Interviewer: What chemical problem does this site pose?

Designer: The target, a PemK-like, MazF-like toxin from Nocardia, presents hydrophobic side chains bordered by acidic loops. A binder must cover the greasy surface while satisfying the polar groups around it.

Interviewer: The target sequence is: MKTFTTAKNVWLAVGQLWTDIYRDGTRVLLVTDFAEPTTDAKGRARCQVSYRVVVRDGAQTTSARVQRIDADRLADPKLYALVTDPKLLAWVRGVQA

The starting nanobody is: EVQLVESGGGLVQPGGSLRLSCAASDYTLSTYAIGWYRQAPGKGREFVAAITRRGTTYYADSVKGRFTISRDNSKNTVYLQMNSLRAEDTAVYYCAAKRHLFTDSAYWGQGTQVTVSS

Computed backbone of the complex, before any changes:
Amino acid sequence: MKTFTTAKNVWLAVGQLWTDIYRDGTRVLLVTDFAEPTTDAKGRARCQVSYRVVVRDGAQTTSARVQRIDADRLADPKLYALVTDPKLLAWVRGVQA
Amino acid sequence: EVQLVESGGGLVQPGGSLRLSCAASDYTLSTYAIGWYRQAPGKGREFVAAITRRGTTYYADSVKGRFTISRDNSKNTVYLQMNSLRAEDTAVYYCAAKRHLFTDSAYWGQGTQVTVSS
């Protein structure tokens, strides 16, 4: 599974990097997988998103720990934002931009 | 509109030190994350160091241990202390102010030249 689109039309994909803006960018999350989508009682698609933390508190990390978050929470613009700065993308991935 | 001014660049010998400043005269920098980036001739602009609103610091691997970013909110200024300078640090250095560090929405300064040469 490579992608999931939330009920509010936010597109999520394996390989995306998201930062926790509600915590001032303390973490960067790498999306690694999607659970099998389900449908809630109102007919809305739901999905658990697997991720690893790849940046924590100013440093890159190689943690193998997989964590999960509801897709609607990851897609909440008050809580998370997609990492879009190309120079910081390169730094997070270990490649110079 | 946010206007940033870098200063403190110059010519220095290898092993030397410089302190760069990033300041704004018309607004408070304390509400922004601040990043330093550099661009050497013939190369793309690369990340150097950043400091969040709350003081968390980030460094590119090539500068970690040699450069220190700090902020002094009473002076509305962010500093980049550069020690143990090497020829490969030669570049134009830019500061950028961002509401969120990892987004591409930034206000940029004009740049200050750093030249490390014997």

How do they meet?

Designer: All structures and binding outcomes here are computed, not measured. Numbering runs sequentially along each chain, without an antibody scheme. The binder's CDR2, including positions 52 to 59, reaches from target Asp24 to Trp91. Its CDR3, including 98 to 105, covers target Val83 to Leu88, while its framework meets the helix bearing Lys87.

Interviewer: Take Y58L+H100Y+L101F. Binder Tyr58 touches target Val55, Gly58 and Trp91 and hydrogen-bonds to Gly25's backbone; His100 and Leu101 meet target Ile21 and Leu88. Good or bad for predicted binding?

Designer: Very bad, with no reliable pose. Losing the ring at 58 may matter, but the three mutations cannot be separated.

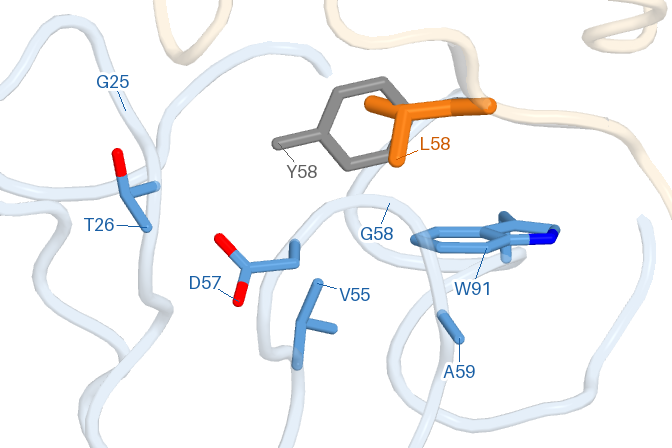
Y58L overlaid on the parent pose near target Gly25, Val55 and Trp91, with the old side chain gray, the new orange and target residues blue. The close-ups each come from a single predicted structure, whose polar contacts are dashed; the discussion ignores those that don't recur across predictions.

Interviewer: In R54G+Y58F+T103R, binder Tyr58 changes alongside Arg54, which rests against target Asp24, and Thr103, which only grazes the target. What is the modelled net effect?

Designer: A gain, making this the parent sequence. Phe58 loses the hydrogen bond but adds target Thr26, and Gly54 retains a backbone bond to Asp24, although binder Arg53 loses its salt bridge there. Arg103 reaches target Ala81 and bonds to Leu82's backbone. The added contacts plausibly outweigh the losses.

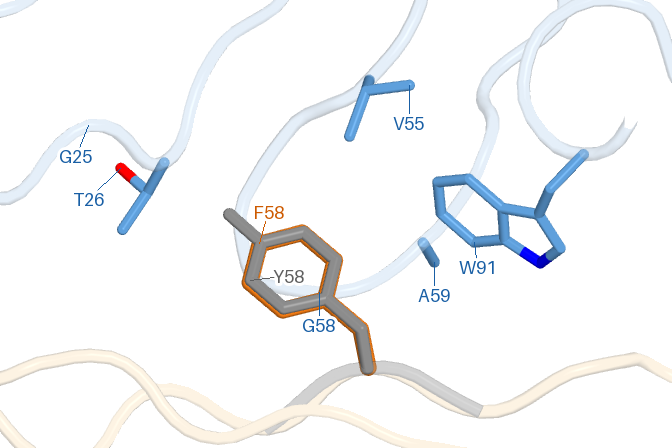
Y58F beside target Gly25, Thr26, Val55 and Trp91.

Interviewer: F58D replaces that ring against target Trp91. Is it predicted to gain affinity?

Designer: No, predicted affinity falls sharply, and no convincing pose emerges. Aspartate probably loses hydrophobic contact while bringing negative charge near target Asp57.

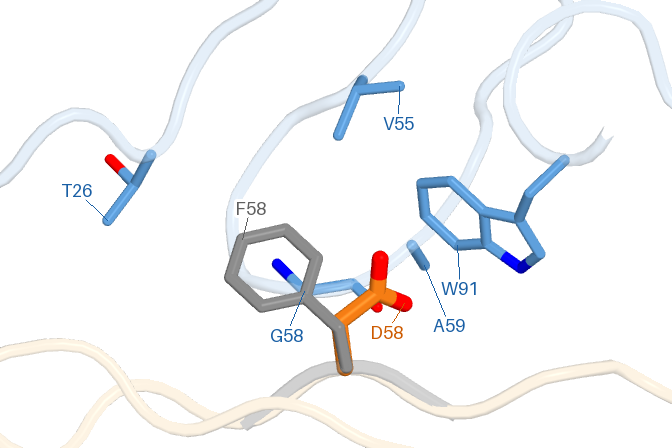
F58D overlaid on the parent pose near target Thr26, Val55 and Trp91.

Interviewer: Binder Thr56 touches target Thr26 and Asp57, Tyr59 bonds through its backbone to target Trp91, and Ser105 has no steady partner. Would T56I+Y59F+S105K be expected to mature affinity?

Designer: No, it erodes predicted affinity. The mutated positions keep their contacts and binder Arg53 regains its salt bridge, but Phe58 loses target Thr26 and Phe102 loses target Val92. The binder may sit slightly differently.

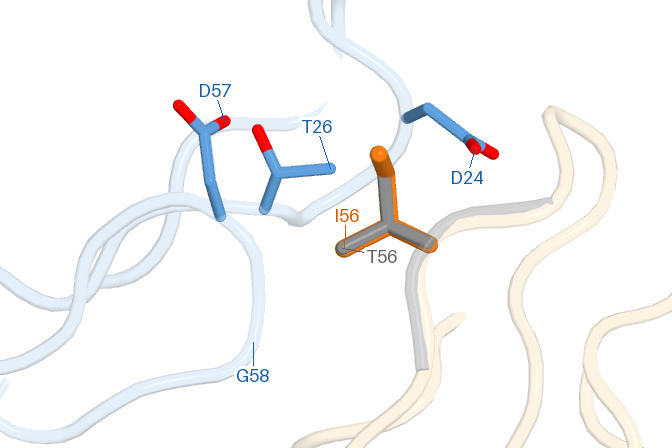
T56I beside target Thr26 and Asp57.

Interviewer: What is the expected outcome of T56D, at that same threonine?

Designer: Probably much weaker binding, with no dependable pose. Repulsion from target Asp57 and Asp24 is a likely cause.

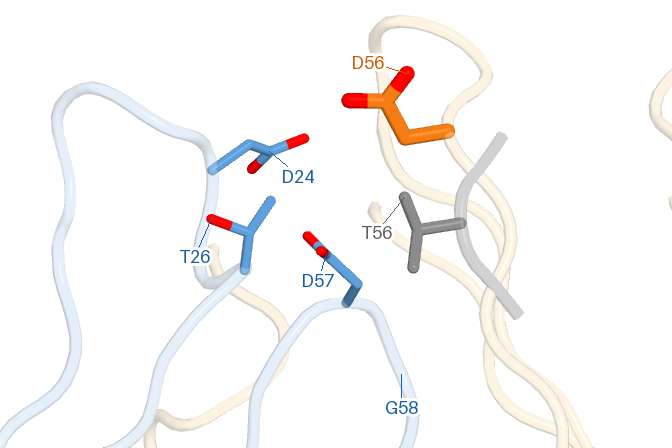
T56D beside target Asp24, Thr26 and Asp57.

Interviewer: G54R+F58L+R103T restores the original residues facing target Asp24 and Ala81, and replaces the ring against Trp91. Where does it land relative to the parent sequence?

Designer: Far below it in predicted binding. Leu58 keeps target Gly58 and Trp91 but misses Thr26 and Val55, and Thr103 gives up the bond to target Leu82. Both losses may contribute.

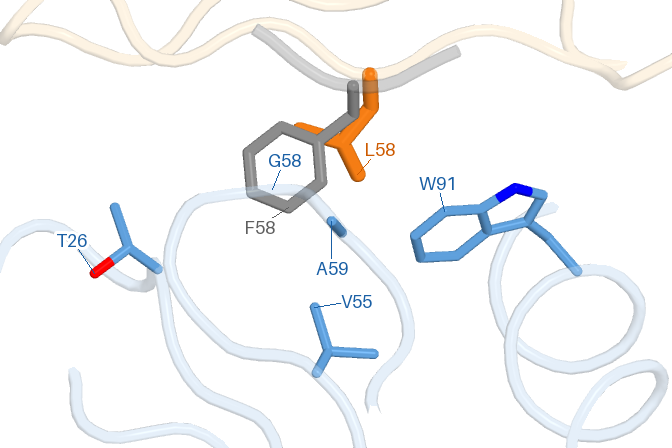
F58L beside target Thr26, Val55 and Trp91.

Interviewer: Binder Thr52 and Arg53 hydrogen-bond to target Asp24, while Phe102 sits among target Thr19, Val28, Val83, Leu88, Trp91 and Val92. Is T52Y+R53Y+F102M good or bad?

Designer: Very bad for predicted binding, and the pose is uncertain. Two tyrosines might crowd the Asp24 loop, while methionine may fill the hydrophobic pocket poorly.

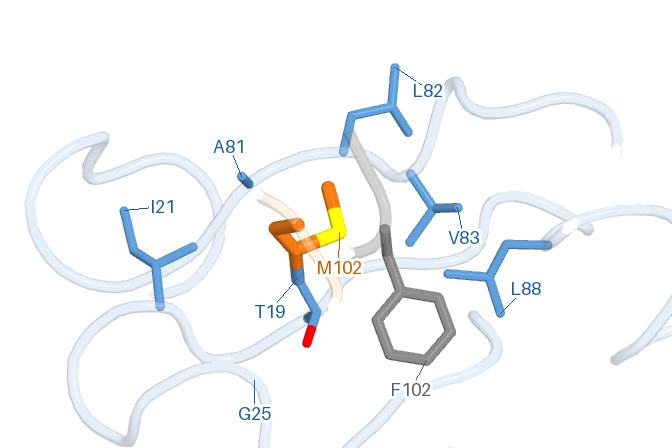
F102M near target Thr19, Val83 and Leu88.

Interviewer: T52Y+R53D+D104Y changes the same pair plus binder Asp104, which bonds to target Thr84 and lies against the like-charged Asp85. What is the net effect?

Designer: A large predicted loss, without a trustworthy pose. Bulk and negative charge beside target Asp24 could outweigh any relief of repulsion at Asp85.

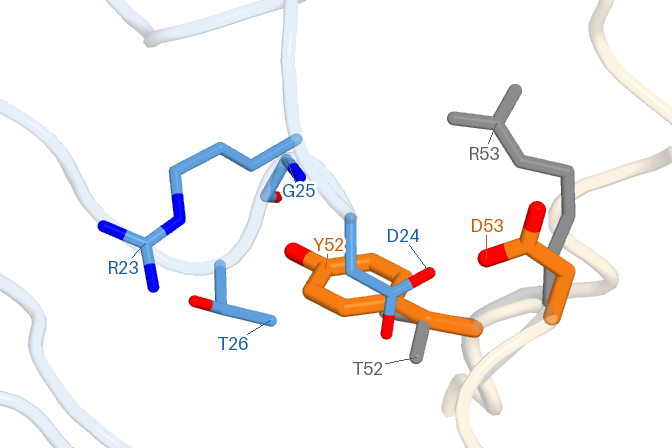
T52Y+R53D overlaid on the parent pose near target Arg23 and Asp24.

Interviewer: T52S+F58N+L101V shrinks the residues touching target Asp24, Trp91 and Leu88. Does modelled affinity improve?

Designer: No, it drops steeply, leaving no clear pose. I suspect polar asparagine suits the surface around target Trp91 poorly, though this variant does not isolate it.

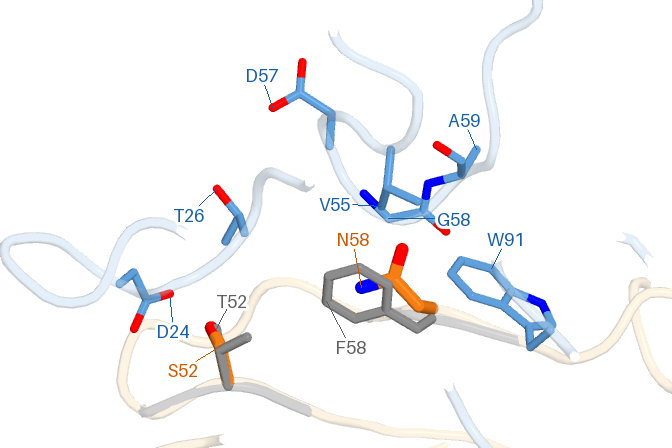
T52S+F58N overlaid on the parent pose near target Asp24, Val55 and Trp91.

Interviewer: Binder Lys98 forms a salt bridge with target Asp85. Would F58L+K98F+R103T, which also alters the partners of target Trp91 and Leu82, mature affinity?

Designer: No, predicted affinity erodes badly, and placement is unreliable. Phenylalanine cannot form that salt bridge, but the other two mutations have already fared poorly together, so its share is unknown.

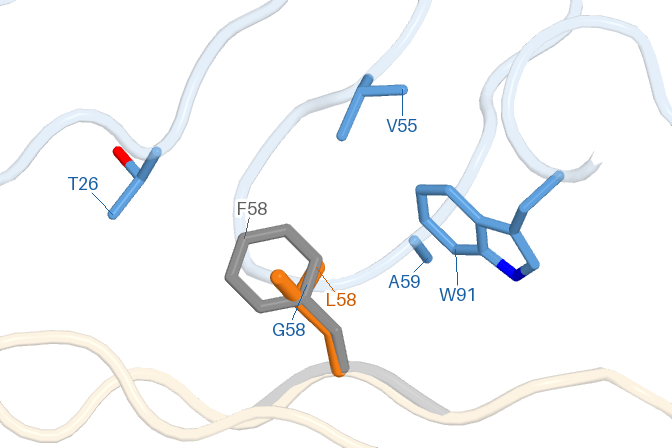
F58L overlaid on the parent pose near target Thr26, Val55 and Trp91.

Interviewer: What should we expect from F102M alone, in the pocket lined by target Val28, Leu88 and Trp91?

Designer: Probably diminished binding. Met102 preserves the backbone bonds to target Thr84 and Asp85 and much of the packing, but misses Trp91 and Val92. A broad ring apparently fills this space better than a flexible chain.

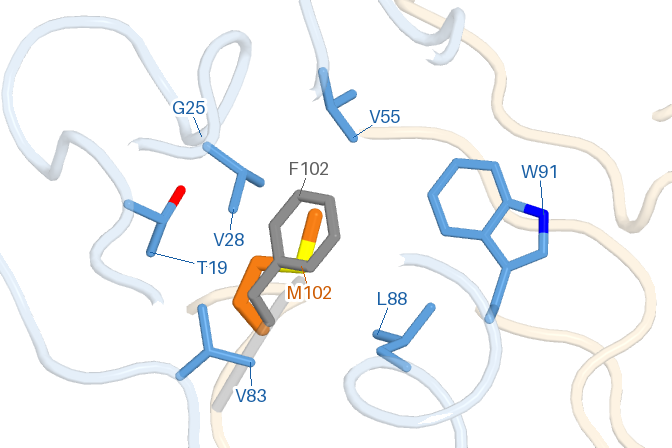
F102M among target Val28, Val83, Leu88 and Trp91.

Interviewer: F58Y+Y59S+L101F changes two neighbours of target Trp91 and the leucine against target Leu88. Where does it land?

Designer: Far below the parent sequence in computed binding, with no settled pose. The starting design accommodates Tyr58, so suspicion leans toward Ser59 or the bulkier Phe101.

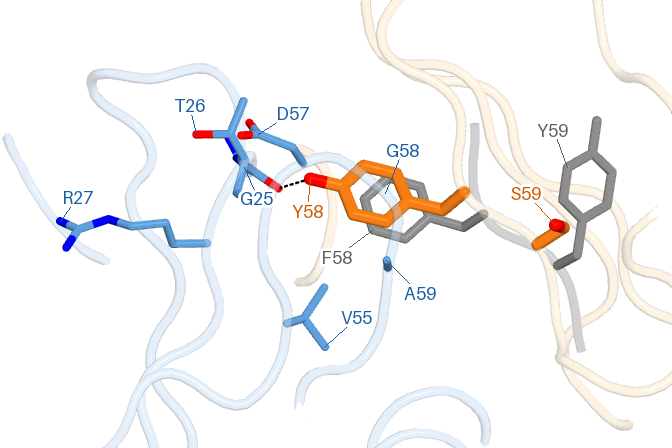
F58Y+Y59S near target Gly25, Thr26, Val55 and Asp57.

Interviewer: Y59V+H100K+F102Y alters the partners of target Trp91 and Ile21, along with the pocket ring. Good or bad?

Designer: Very bad, by prediction. Burying tyrosine's hydroxyl without a partner could be costly, but with three mutations and no credible pose, that is conjecture.

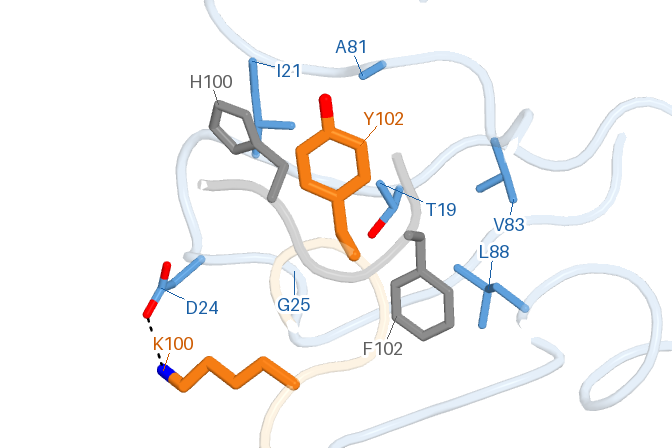
H100K+F102Y near target Thr19, Ile21, Val83 and Leu88.

Interviewer: G54R+F102L+D104E changes the glycine bonded to target Asp24, the pocket ring, and the acid beside target Asp85. What is the net effect?

Designer: A heavy loss in predicted binding, with the pose unresolved. Leucine may underfill the pocket, and glutamate retains the unfavorable charge.

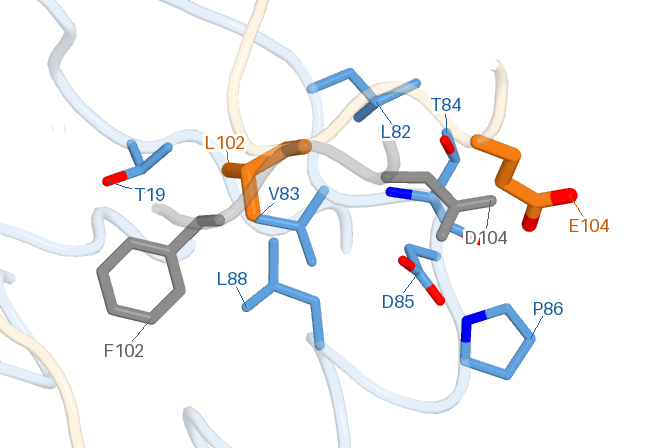
F102L+D104E near target Val83, Thr84, Asp85 and Leu88.

Interviewer: F102L+R103T+D104E instead combines that pair with replacing the arginine bonded to target Leu82. Is affinity gained?

Designer: No, predicted affinity is greatly reduced, again without a firm pose. The shared pair is suspect, as it may disturb CDR3's backbone bonds to target Thr84 and Asp85.

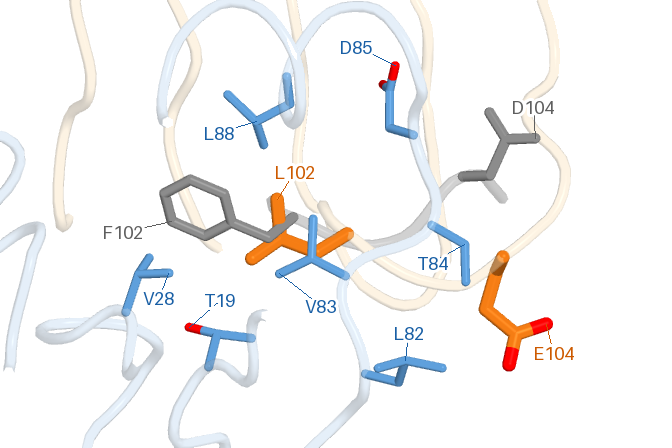
F102L+D104E near target Val28, Thr84 and Asp85.

Interviewer: Binder Arg53 bonds to target Asp24, Gly55 only brushes it, and Leu101 meets target Leu88. Would R53S+G55Y+L101F count as affinity-maturing?

Designer: No, modelled affinity falls a long way, and there are no dependable contacts to explain it. Every variant containing L101F has fared poorly, though always with other mutations present.

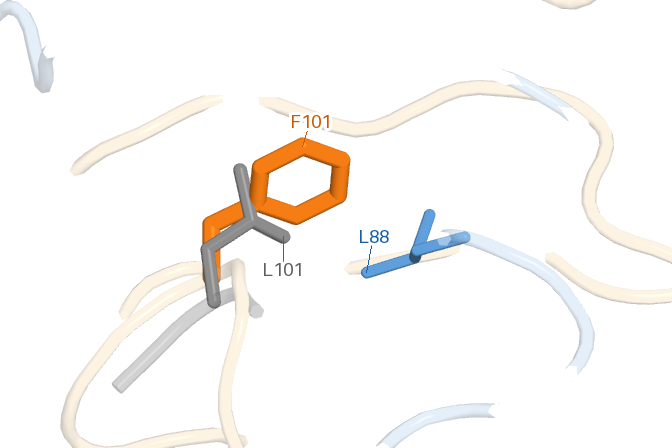
L101F beside target Leu88.

Interviewer: Binder Thr52 both presses against target Asp24 and hydrogen-bonds to it. What is expected of T52S?

Designer: Probably improved binding, and it becomes the parent sequence. Serine keeps the hydrogen bond without threonine's methyl group. Binder Phe102 gains target Thr26 while Phe58 loses target Val55, suggesting that the smaller residue lets the interface resettle.

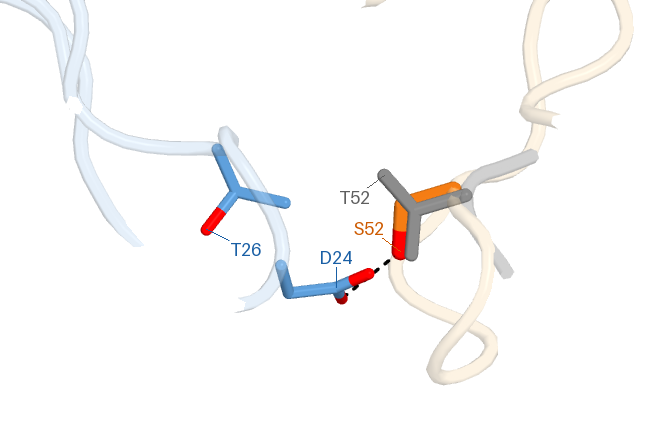
T52S beside target Asp24 and Thr26.

Interviewer: Now apply T56I+Y59F+S105K to this parent sequence. Thr56 still touches target Thr26 and Asp57, Tyr59 bonds to target Trp91, and Ser105 lacks a steady contact. Where does it land?

Designer: Above it in predicted binding, so these mutations are kept. The contacts are unchanged and do not explain the gain. The same trio is unfavorable with Thr52 and favorable with Ser52, so a mutation's value can depend on its background.

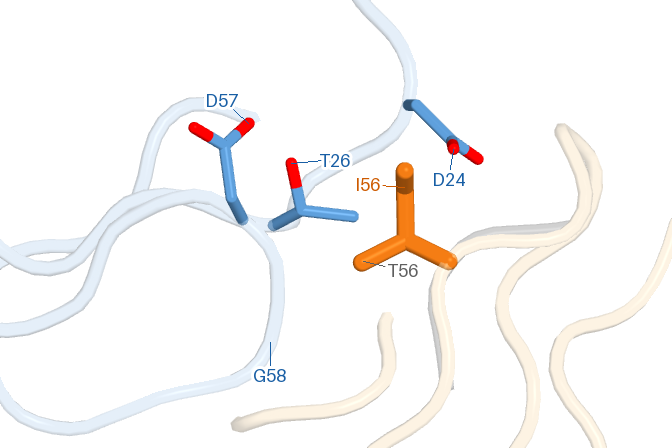
T56I beside target Asp24, Thr26 and Asp57.

Interviewer: Which design is best overall?

Designer: The one carrying T52S+R54G+T56I+Y58F+Y59F+T103R+S105K, with a confidently modelled interface and far better predicted binding than the start. Its sequence is: EVQLVESGGGLVQPGGSLRLSCAASDYTLSTYAIGWYRQAPGKGREFVAAISRGGITFFADSVKGRFTISRDNSKNTVYLQMNSLRAEDTAVYYCAAKRHLFRDKAYWGQGTQVTVSS

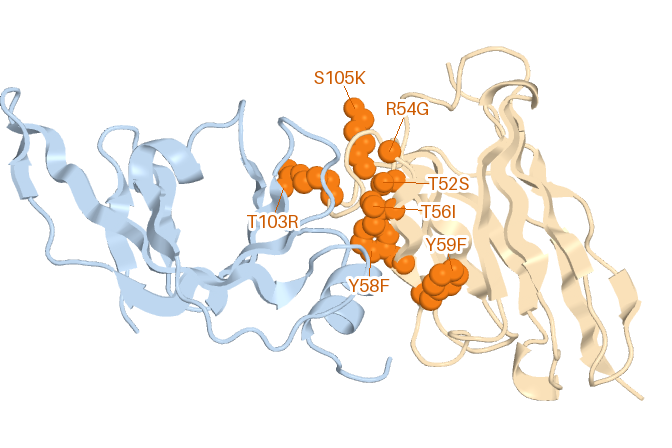
The final complex, with the target pale blue, the binder pale orange and side chains differing from the start as orange spheres.

Interviewer: What does this target want from a binder?

Designer: The predictions favor two aromatic anchors: Phe58 against target Thr26 and Trp91, and Phe102 in the pocket around target Val28, Val83 and Leu88. They also favor a small hydrogen-bonding serine at 52, facing target Asp24. With that serine in place, Ile56, Phe59 and Lys105 help as a group.

The best design keeps Lys98 and framework Tyr37 paired with target Asp85, Arg103 bonded to target Leu82, and framework Phe47 and Leu101 against the target helix, although none is tested alone. The predictions disfavor acids at binder positions 56 and 58, and trading either anchor for a non-aromatic side chain. More tentatively, they argue against bulky aromatics at 101 or beside the target's Asp24 loop.